# A nanobody on a helical face of a *Vibrio* signalling protein

Our target is a predicted signal-transduction protein from *Vibrio*, annotated with cAMP-binding and CBS domains; the chain shown may be only one domain of it. Our binder is a nanobody, a single antibody domain that reaches its target mainly through three loops, CDR1, CDR2 and CDR3. Residues are numbered straight along each chain.

Target sequence: MVLEKTGENKKTLDIKKYAINLIIDLARIYGLAVECDSSNTEERFTRANERGMLSEDAYKNILNTYQYILMFRQHHQLEALKKGEEPDNHINPDSFGSFERGNLKDAFRIISSLQEAAKVRFAGRM

Starting nanobody: QVQLQESGGGLVQAGGSLRLSCAASGTIFELLSSGWYRQAPGKEREFVATIYISGDTDYADSVKGRFTISRDNAKNTVYLQMNSLKPEDTAVYYCAVDDILDWGSAGEYPYWGQGTQVTVSS

Predicted structure:
Amino acid sequence: MVLEKTGENKKTLDIKKYAINLIIDLARIYGLAVECDSSNTEERFTRANERGMLSEDAYKNILNTYQYILMFRQHHQLEALKKGEEPDNHINPDSFGSFERGNLKDAFRIISSLQEAAKVRFAGRM
Amino acid sequence: QVQLQESGGGLVQAGGSLRLSCAASGTIFELLSSGWYRQAPGKEREFVATIYISGDTDYADSVKGRFTISRDNAKNTVYLQMNSLKPEDTAVYYCAVDDILDWGSAGEYPYWGQGTQVTVSS
């Protein structure tokens, strides 16, 4: 069956592509580095922290960011279902108040910061 | 902080073409939207074209069919291909962008270039 999307994606952001998938990839990298047997994203970060590969601050920040983004996506998809619309991963930052826009920007900054840390720590392995 | 550098402006005869470039540098996560604006002497700055992270585009009615906005994500560079130029296209052309880490409302970009002059002679 052909996958069809409707609606406008002009100034919209794919939160799965630009947040969720990036966090999952970071968890995979850190999990492999500490030989974590679980495929669970949160467990991978927890093991990395326990084994000193991920600082307490970085661990808390990325875990809280992941939980926030998942909750944000869930609310977005629930709102689409309430309107009888097909849920997707595209959000429009212009539709949110300054508080939620700030939280989203902070979330992206935390993801970006951990990506940079991973590049430094695992040079040539990424 | 994002820095923008426009290039490609100049003098051209009516009916001619120019290609403007806008190279973005500095701390960039991913460009969310990129646009071109222009200001002729004695007039207010006006919208020309926008390209979004999705690849969708918007154009001012006055340039539709003649101008094409595009981007090269690997270079963080935005282009404006201007064909069938008219004397009324004469203006300073400004590039504006926002990034996922720092975005503004529609038409209120946080980062602007210094502009490049386009002059179309009769």

Structures and binding outcomes alike are computed here; none has been measured.

Let's see how the starting design sits. CDR1 places binder F29 against target L22 and S112, with binder E30 beside target Y18. CDR2 faces a basic stretch of the target: binder Y52 and D56 lie on K10, and binder D58 forms a salt bridge with it. In CDR3, binder D98 pairs with target K11, I100 sits among target L13, Y18 and F108, and L101 covers F108 and R109. Binder W103 rests on target P93, R101 and K105.

Each round tries substitutions on the best design so far, which I'll call the current lead.

## F to Y at position 29, I to L at position 100

We begin with two substitutions, F to Y at position 29 in CDR1 and I to L at position 100 in CDR3. The pair is predicted to bind much more tightly than the starting design, and both are carried forward.

Binder L100 keeps the same neighbours as I100: target L13, Y18 and F108. Binder Y29 trades its contacts with target L22 and S112 for a hydrogen bond to target Q115. The added hydroxyl probably helps by giving Q115 a polar partner, though the binder also shifts as a whole. It loses the D98 salt bridge to target K11 and gains contacts from Y52 and S54 to target T12, so neither substitution can claim the credit alone.

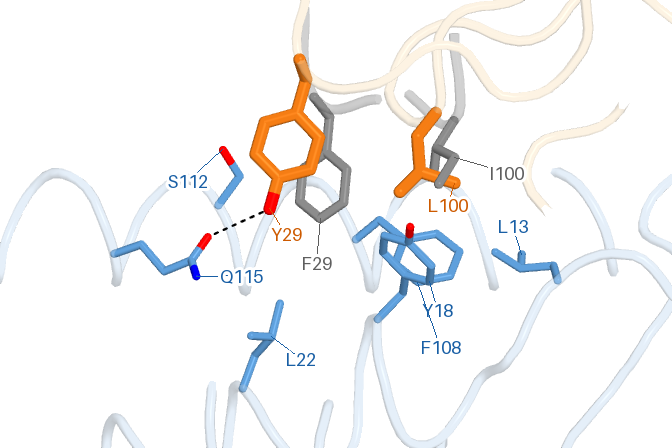
F to Y at position 29 and I to L at position 100, near target L22, S112, Q115, L13, Y18 and F108; old side chains are gray, new ones orange and target residues blue. Dashes in these pictures mark polar contacts in a single prediction; the text counts only contacts that most of the models share.

## Y to F at position 29, E to Y at position 30

This round changes two CDR1 neighbours: Y to F at position 29 and E to Y at position 30. Together they are predicted to be strongly deleterious, so the current lead stays.

Binder F29 packs against target L22, F108 and S112 but has no hydroxyl to bond with Q115. Binder Y30 still touches target Y18, as E30 did. The missing polar contact at position 29 may be part of the cost. The binder also shifts, and Y52 and S54 both leave target T12.

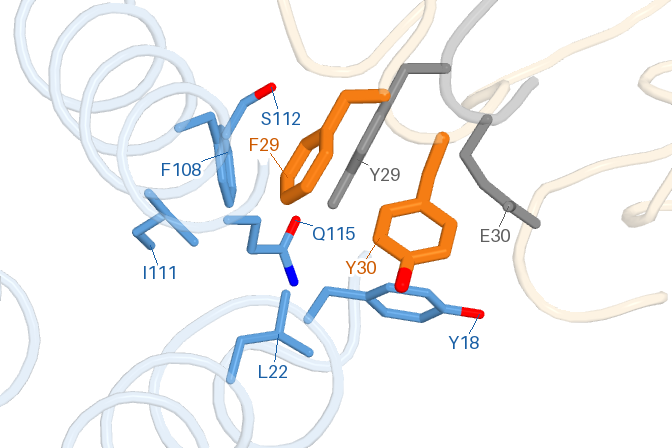
Y to F at position 29 and E to Y at position 30, with target Y18, L22, F108, I111, S112 and Q115.

## S to R at position 33, G to I at position 107

Here the substitutions are S to R at position 33 in CDR1 and G to I at position 107 in CDR3. The variant is predicted to bind much more weakly, and the current lead is unchanged.

In the lead, binder S33 only grazes target K5, while the backbone of binder G107 hydrogen-bonds to the backbone of K5. The model finds no placement of the variant it can trust, so we cannot list new contacts. One plausible problem is size: isoleucine puts a bulky side chain where glycine has none.

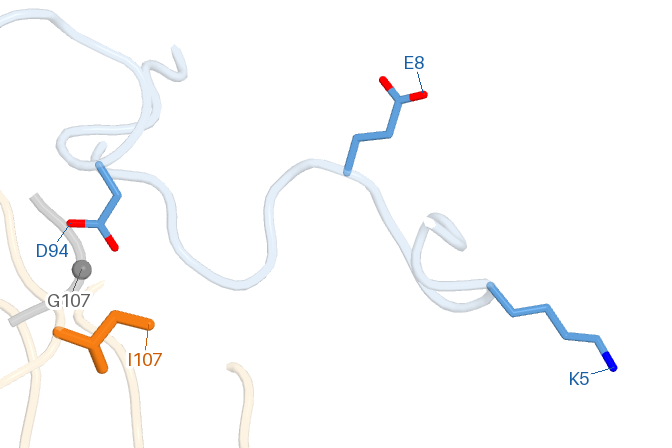
G to I at position 107, with target K5, E8 and D94.

## S to E at position 33, L to Q at position 101

Position 33 returns, now S to E, alongside L to Q at position 101 in CDR3. The prediction is again much weaker binding, and neither substitution is kept.

Binder L101 lies on target F108, R109 and S112, and its backbone hydrogen-bonds to R109. Glutamine is more polar than leucine, so it probably suits the greasy surface of F108 less well. The variant's placement is too uncertain to show which contacts survive, and the two changes are not separated.

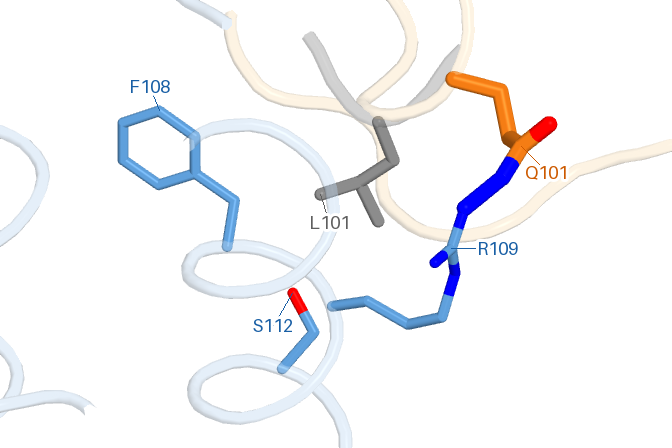
L to Q at position 101, with target F108, R109 and S112.

## D to N at position 98, Y to G at position 109

Both substitutions now fall in CDR3: D to N at position 98 and Y to G at position 109. They are predicted to be strongly deleterious as a pair, and the current lead holds.

Since the binder's earlier shift, D98 has formed its salt bridge with target K5, and binder Y109 packs against that same lysine. Asparagine is similar in size to aspartate but carries no charge, so losing the attraction to lysine is a likely part of the trouble. Glycine also removes the whole tyrosine ring, and the round cannot divide the blame.

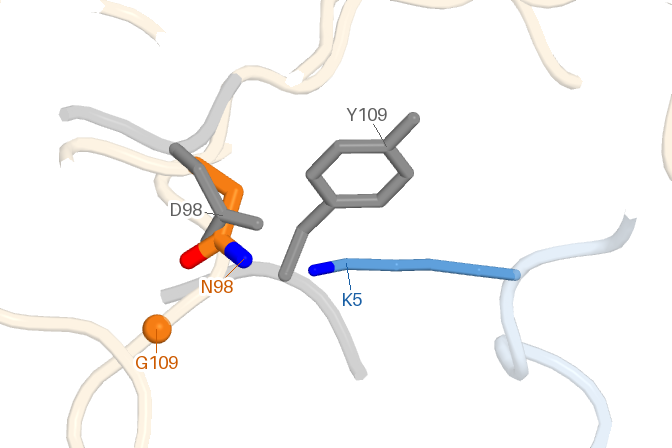
D to N at position 98 and Y to G at position 109, laid onto the earlier design's pose, with target K5.

## S to E at position 33, E to L at position 108

This round pairs S to E at position 33 with E to L at position 108, near the end of CDR3. The result is predicted to bind much more weakly, and the lead carries on as before.

In the lead, both binder residues make only marginal contact with target K5. An acid at position 33 might even look attractive beside a lysine. The contacts therefore don't explain so large a drop, and the variant has no dependable placement to consult.

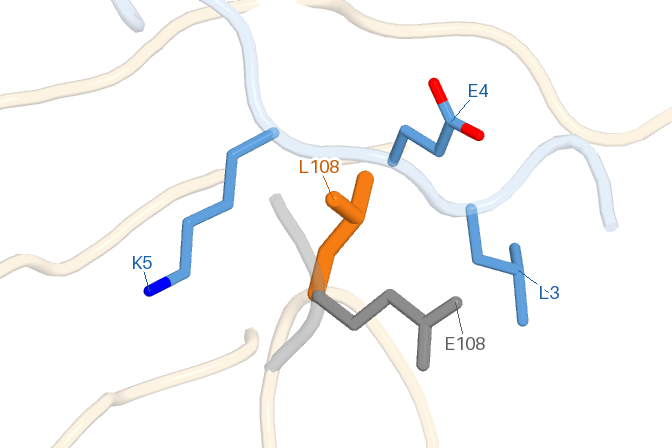
E to L at position 108, laid onto the earlier design's pose, with target L3, E4 and K5.

## Y to F at position 52, S to I at position 105

We move to CDR2 for Y to F at position 52, combined with S to I at position 105 in CDR3. This pair is predicted to be strongly deleterious, and neither change is adopted.

The side chain of binder Y52 hydrogen-bonds to the backbone of target G7 and packs on K10 and T12. Phenylalanine keeps the ring but cannot make that hydrogen bond, which may account for some of the loss. Binder S105 sits at the edge of target R101, and isoleucine's separate effect there is unknown.

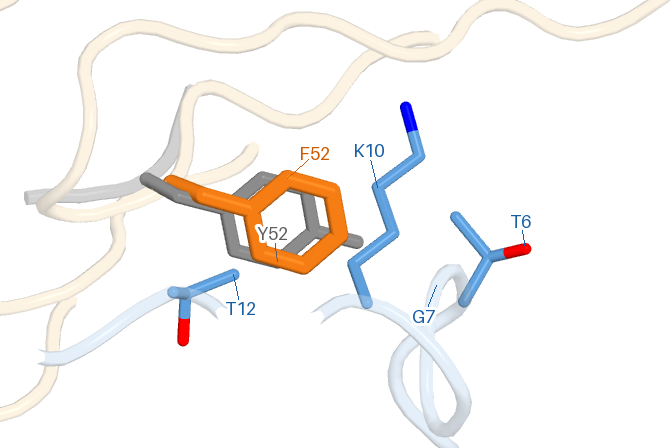
Y to F at position 52, laid onto the earlier design's pose, with target T6, G7, K10 and T12.

## S to R at position 33, D to P at position 98

Two familiar positions come together: S to R at 33 and D to P at 98. Much weaker binding is predicted, leaving the current lead in place.

Proline, like the asparagine tried earlier, has no negative charge to offer target K5. Losing the D98 salt bridge is again a reasonable suspect. Arginine at position 33 changes at the same time, however, and the model offers no reliable view of either new side chain.

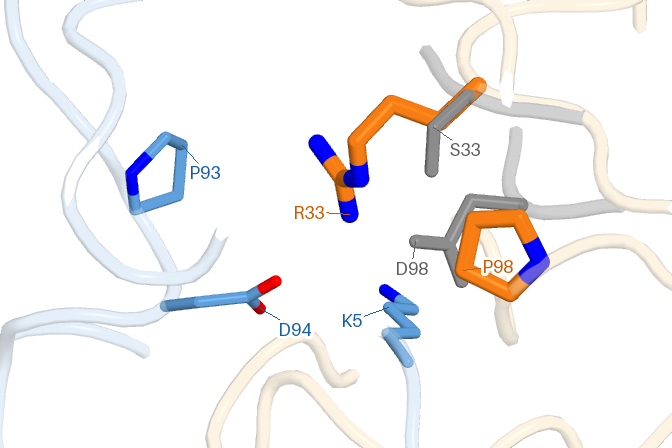
S to R at position 33 and D to P at position 98, laid onto the earlier design's pose, with target K5, P93 and D94.

## D to S at position 58, D to E at position 102

The next substitutions are D to S at position 58 in CDR2 and D to E at position 102 in CDR3. The variant is predicted to bind more weakly, by a plain margin rather than a huge one, and is set aside.

This time we can compare contacts. Binder S58 loses the salt bridge to target K10 and barely reaches K10 or T6. Binder E102 gains a salt bridge with target R109, while neighbouring L101 loses its contact with S112. It seems that the new charge pair does not make up for what goes missing elsewhere.

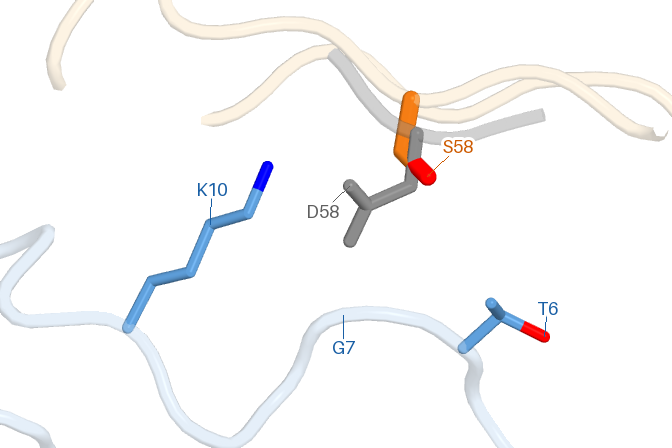
D to S at position 58, with target T6, G7 and K10.

## S to N at position 54, G to N at position 104

Asparagine goes in twice: S to N at position 54 in CDR2 and G to N at position 104 in CDR3. The double substitution is predicted to be strongly deleterious, and the lead is kept.

Binder S54 packs on target T12, and the backbone of binder G104 hydrogen-bonds to target R101. Asparagine is larger than either residue it replaces, so crowding is possible at both sites. With no trustworthy placement, that remains a guess.

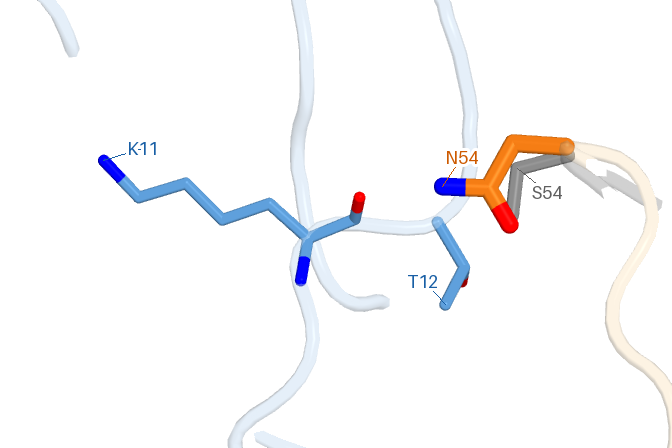
S to N at position 54, laid onto the earlier design's pose, with target K11 and T12.

## I to F at position 53, D to F at position 102

Phenylalanine enters at two places, I to F at position 53 in CDR2 and D to F at position 102 in CDR3. Binding is predicted to be much weaker, and the current lead remains.

Binder I53 nestles against target L13 and Y18. Phenylalanine is also greasy but larger, so it may not fit the space isoleucine fills. Binder D102 has only slight contact with target K105 and R109, and its replacement could also contribute.

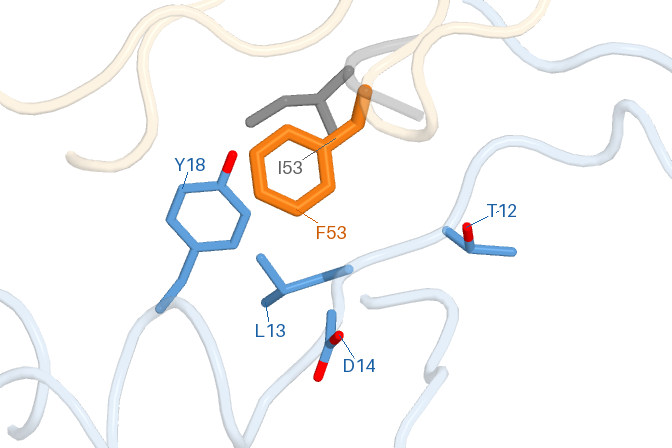
I to F at position 53, with target T12, L13, D14 and Y18.

## S to P at position 105, A to P at position 106

Two adjacent CDR3 residues become proline: S to P at position 105 and A to P at position 106. The pair is predicted to be beneficial, by a plain margin, and both prolines join the current lead.

Binder P105 now packs on target R101, which S105 barely met. Binder P106 keeps A106's contact with target D94 but gives up R101. Proline's larger nonpolar surface may help at position 105. The binder shifts too: Y29 exchanges Q115 for a hydrogen bond to the backbone of target Y18 and adds contacts with F108 and I111.

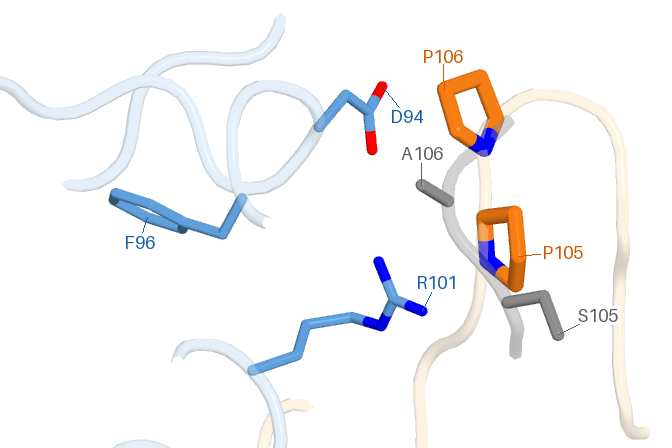
S to P at position 105 and A to P at position 106, with target D94, F96 and R101.

## E to Y at position 30, D to E at position 98

E to Y at position 30 gets another trial, this time beside Y29, together with D to E at position 98. The variant is predicted to bind more tightly, again by a plain margin, and both substitutions are carried forward.

Binder Y30 packs on target L22 as well as Y18, where E30 touched only Y18. Its aromatic ring probably suits that surface better than a charged group. Binder E98 preserves the salt bridge that D98 had regained with target K11. Binder S33 loses a hydrogen bond to K11, evidently a tolerable loss in this combination.

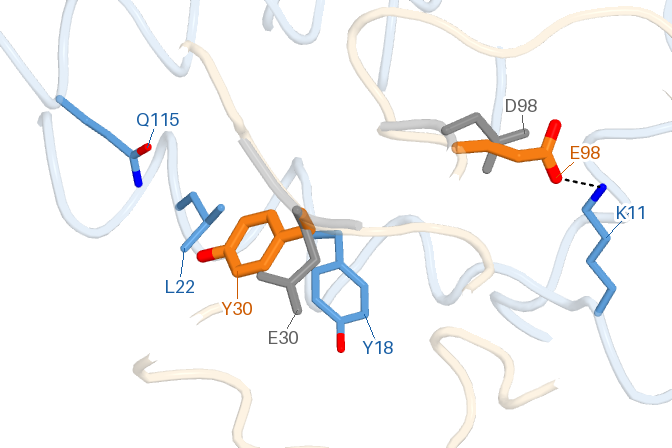
E to Y at position 30 and D to E at position 98, with target K11, Y18, L22 and Q115.

## L to D at position 32, W to D at position 103

Aspartate replaces two large side chains, L to D at position 32 in CDR1 and W to D at position 103 in CDR3. The prediction is much weaker binding, and the lead does not change.

Binder L32 packs on target K11 and P93. Binder W103 covers P93, R101, L104, K105 and F108, and its side chain hydrogen-bonds to the backbone of P93. Small, charged aspartate cannot replace that broad aromatic surface, a likely reason for the drop, although L32 is lost in the same round.

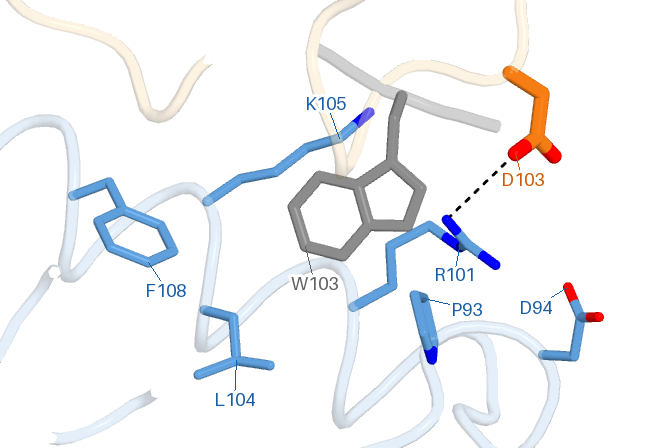
W to D at position 103, with target P93, D94, R101, L104, K105 and F108.

## Y to S at position 29, D to G at position 58

This round shortens two side chains, Y to S at position 29 and D to G at position 58. Together they are predicted to be strongly deleterious, and neither is kept.

Binder Y29 had packed on target L22, F108, I111 and S112 and bonded to the backbone of Y18; S29 holds no lasting contact. Binder G58 likewise has none, ending the salt bridge with target K10. Serine is probably too small to fill tyrosine's place, but the two losses cannot be weighed separately.

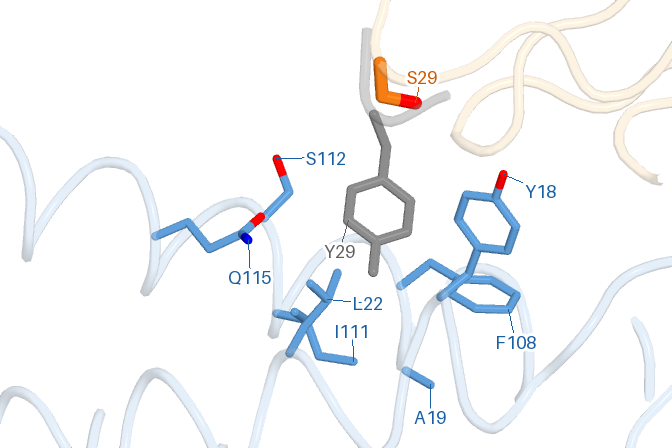
Y to S at position 29, with target Y18, A19, L22, F108, I111, S112 and Q115.

## The design we arrive at

The best design is therefore the lead carrying Y29, Y30, E98, L100, P105 and P106. It is predicted to bind much more tightly than the starting nanobody, with a confidently modelled interface.

Best design: QVQLQESGGGLVQAGGSLRLSCAASGTIYYLLSSGWYRQAPGKEREFVATIYISGDTDYADSVKGRFTISRDNAKNTVYLQMNSLKPEDTAVYYCAVEDLLDWGPPGEYPYWGQGTQVTVSS

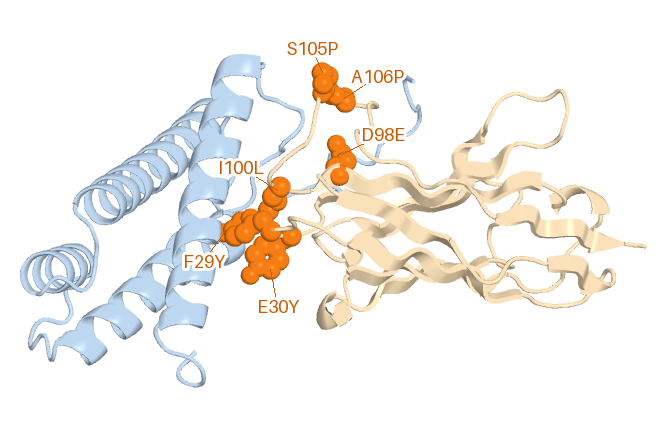
The whole final complex, with the target pale blue, the binder pale orange and the side chains that differ from the start shown as orange spheres.

## What this target wants from a binder

The predictions favor aromatic side chains in CDR1. Tyrosine at binder position 29 covers target L22, F108, I111 and S112 while also making a hydrogen bond; phenylalanine and serine both appear in losing pairs. Tyrosine at position 30 looks useful beside Y29, but failed alongside F29.

They also favor acids facing the target's lysines. At binder position 98, aspartate and glutamate can pair with lysine, whereas asparagine and proline accompany large losses. Aspartate at position 58 answers target K10, and both replacements tried there come with weaker predicted binding.

In CDR3, keep greasy leucines at binder positions 100 and 101 near target F108, and broad tryptophan at 103. Prolines at 105 and 106 are favored as a pair. In CDR2, keep Y52 and I53.

Be wary of polar or charged replacements at 101 and 103, a larger ring at 53, and side chains in place of glycine at 104 and 107. Leave S33 alone too: arginine and glutamate each failed there twice, though always with a partner. Most of these lessons come from paired substitutions, so single changes would be the natural way to test them.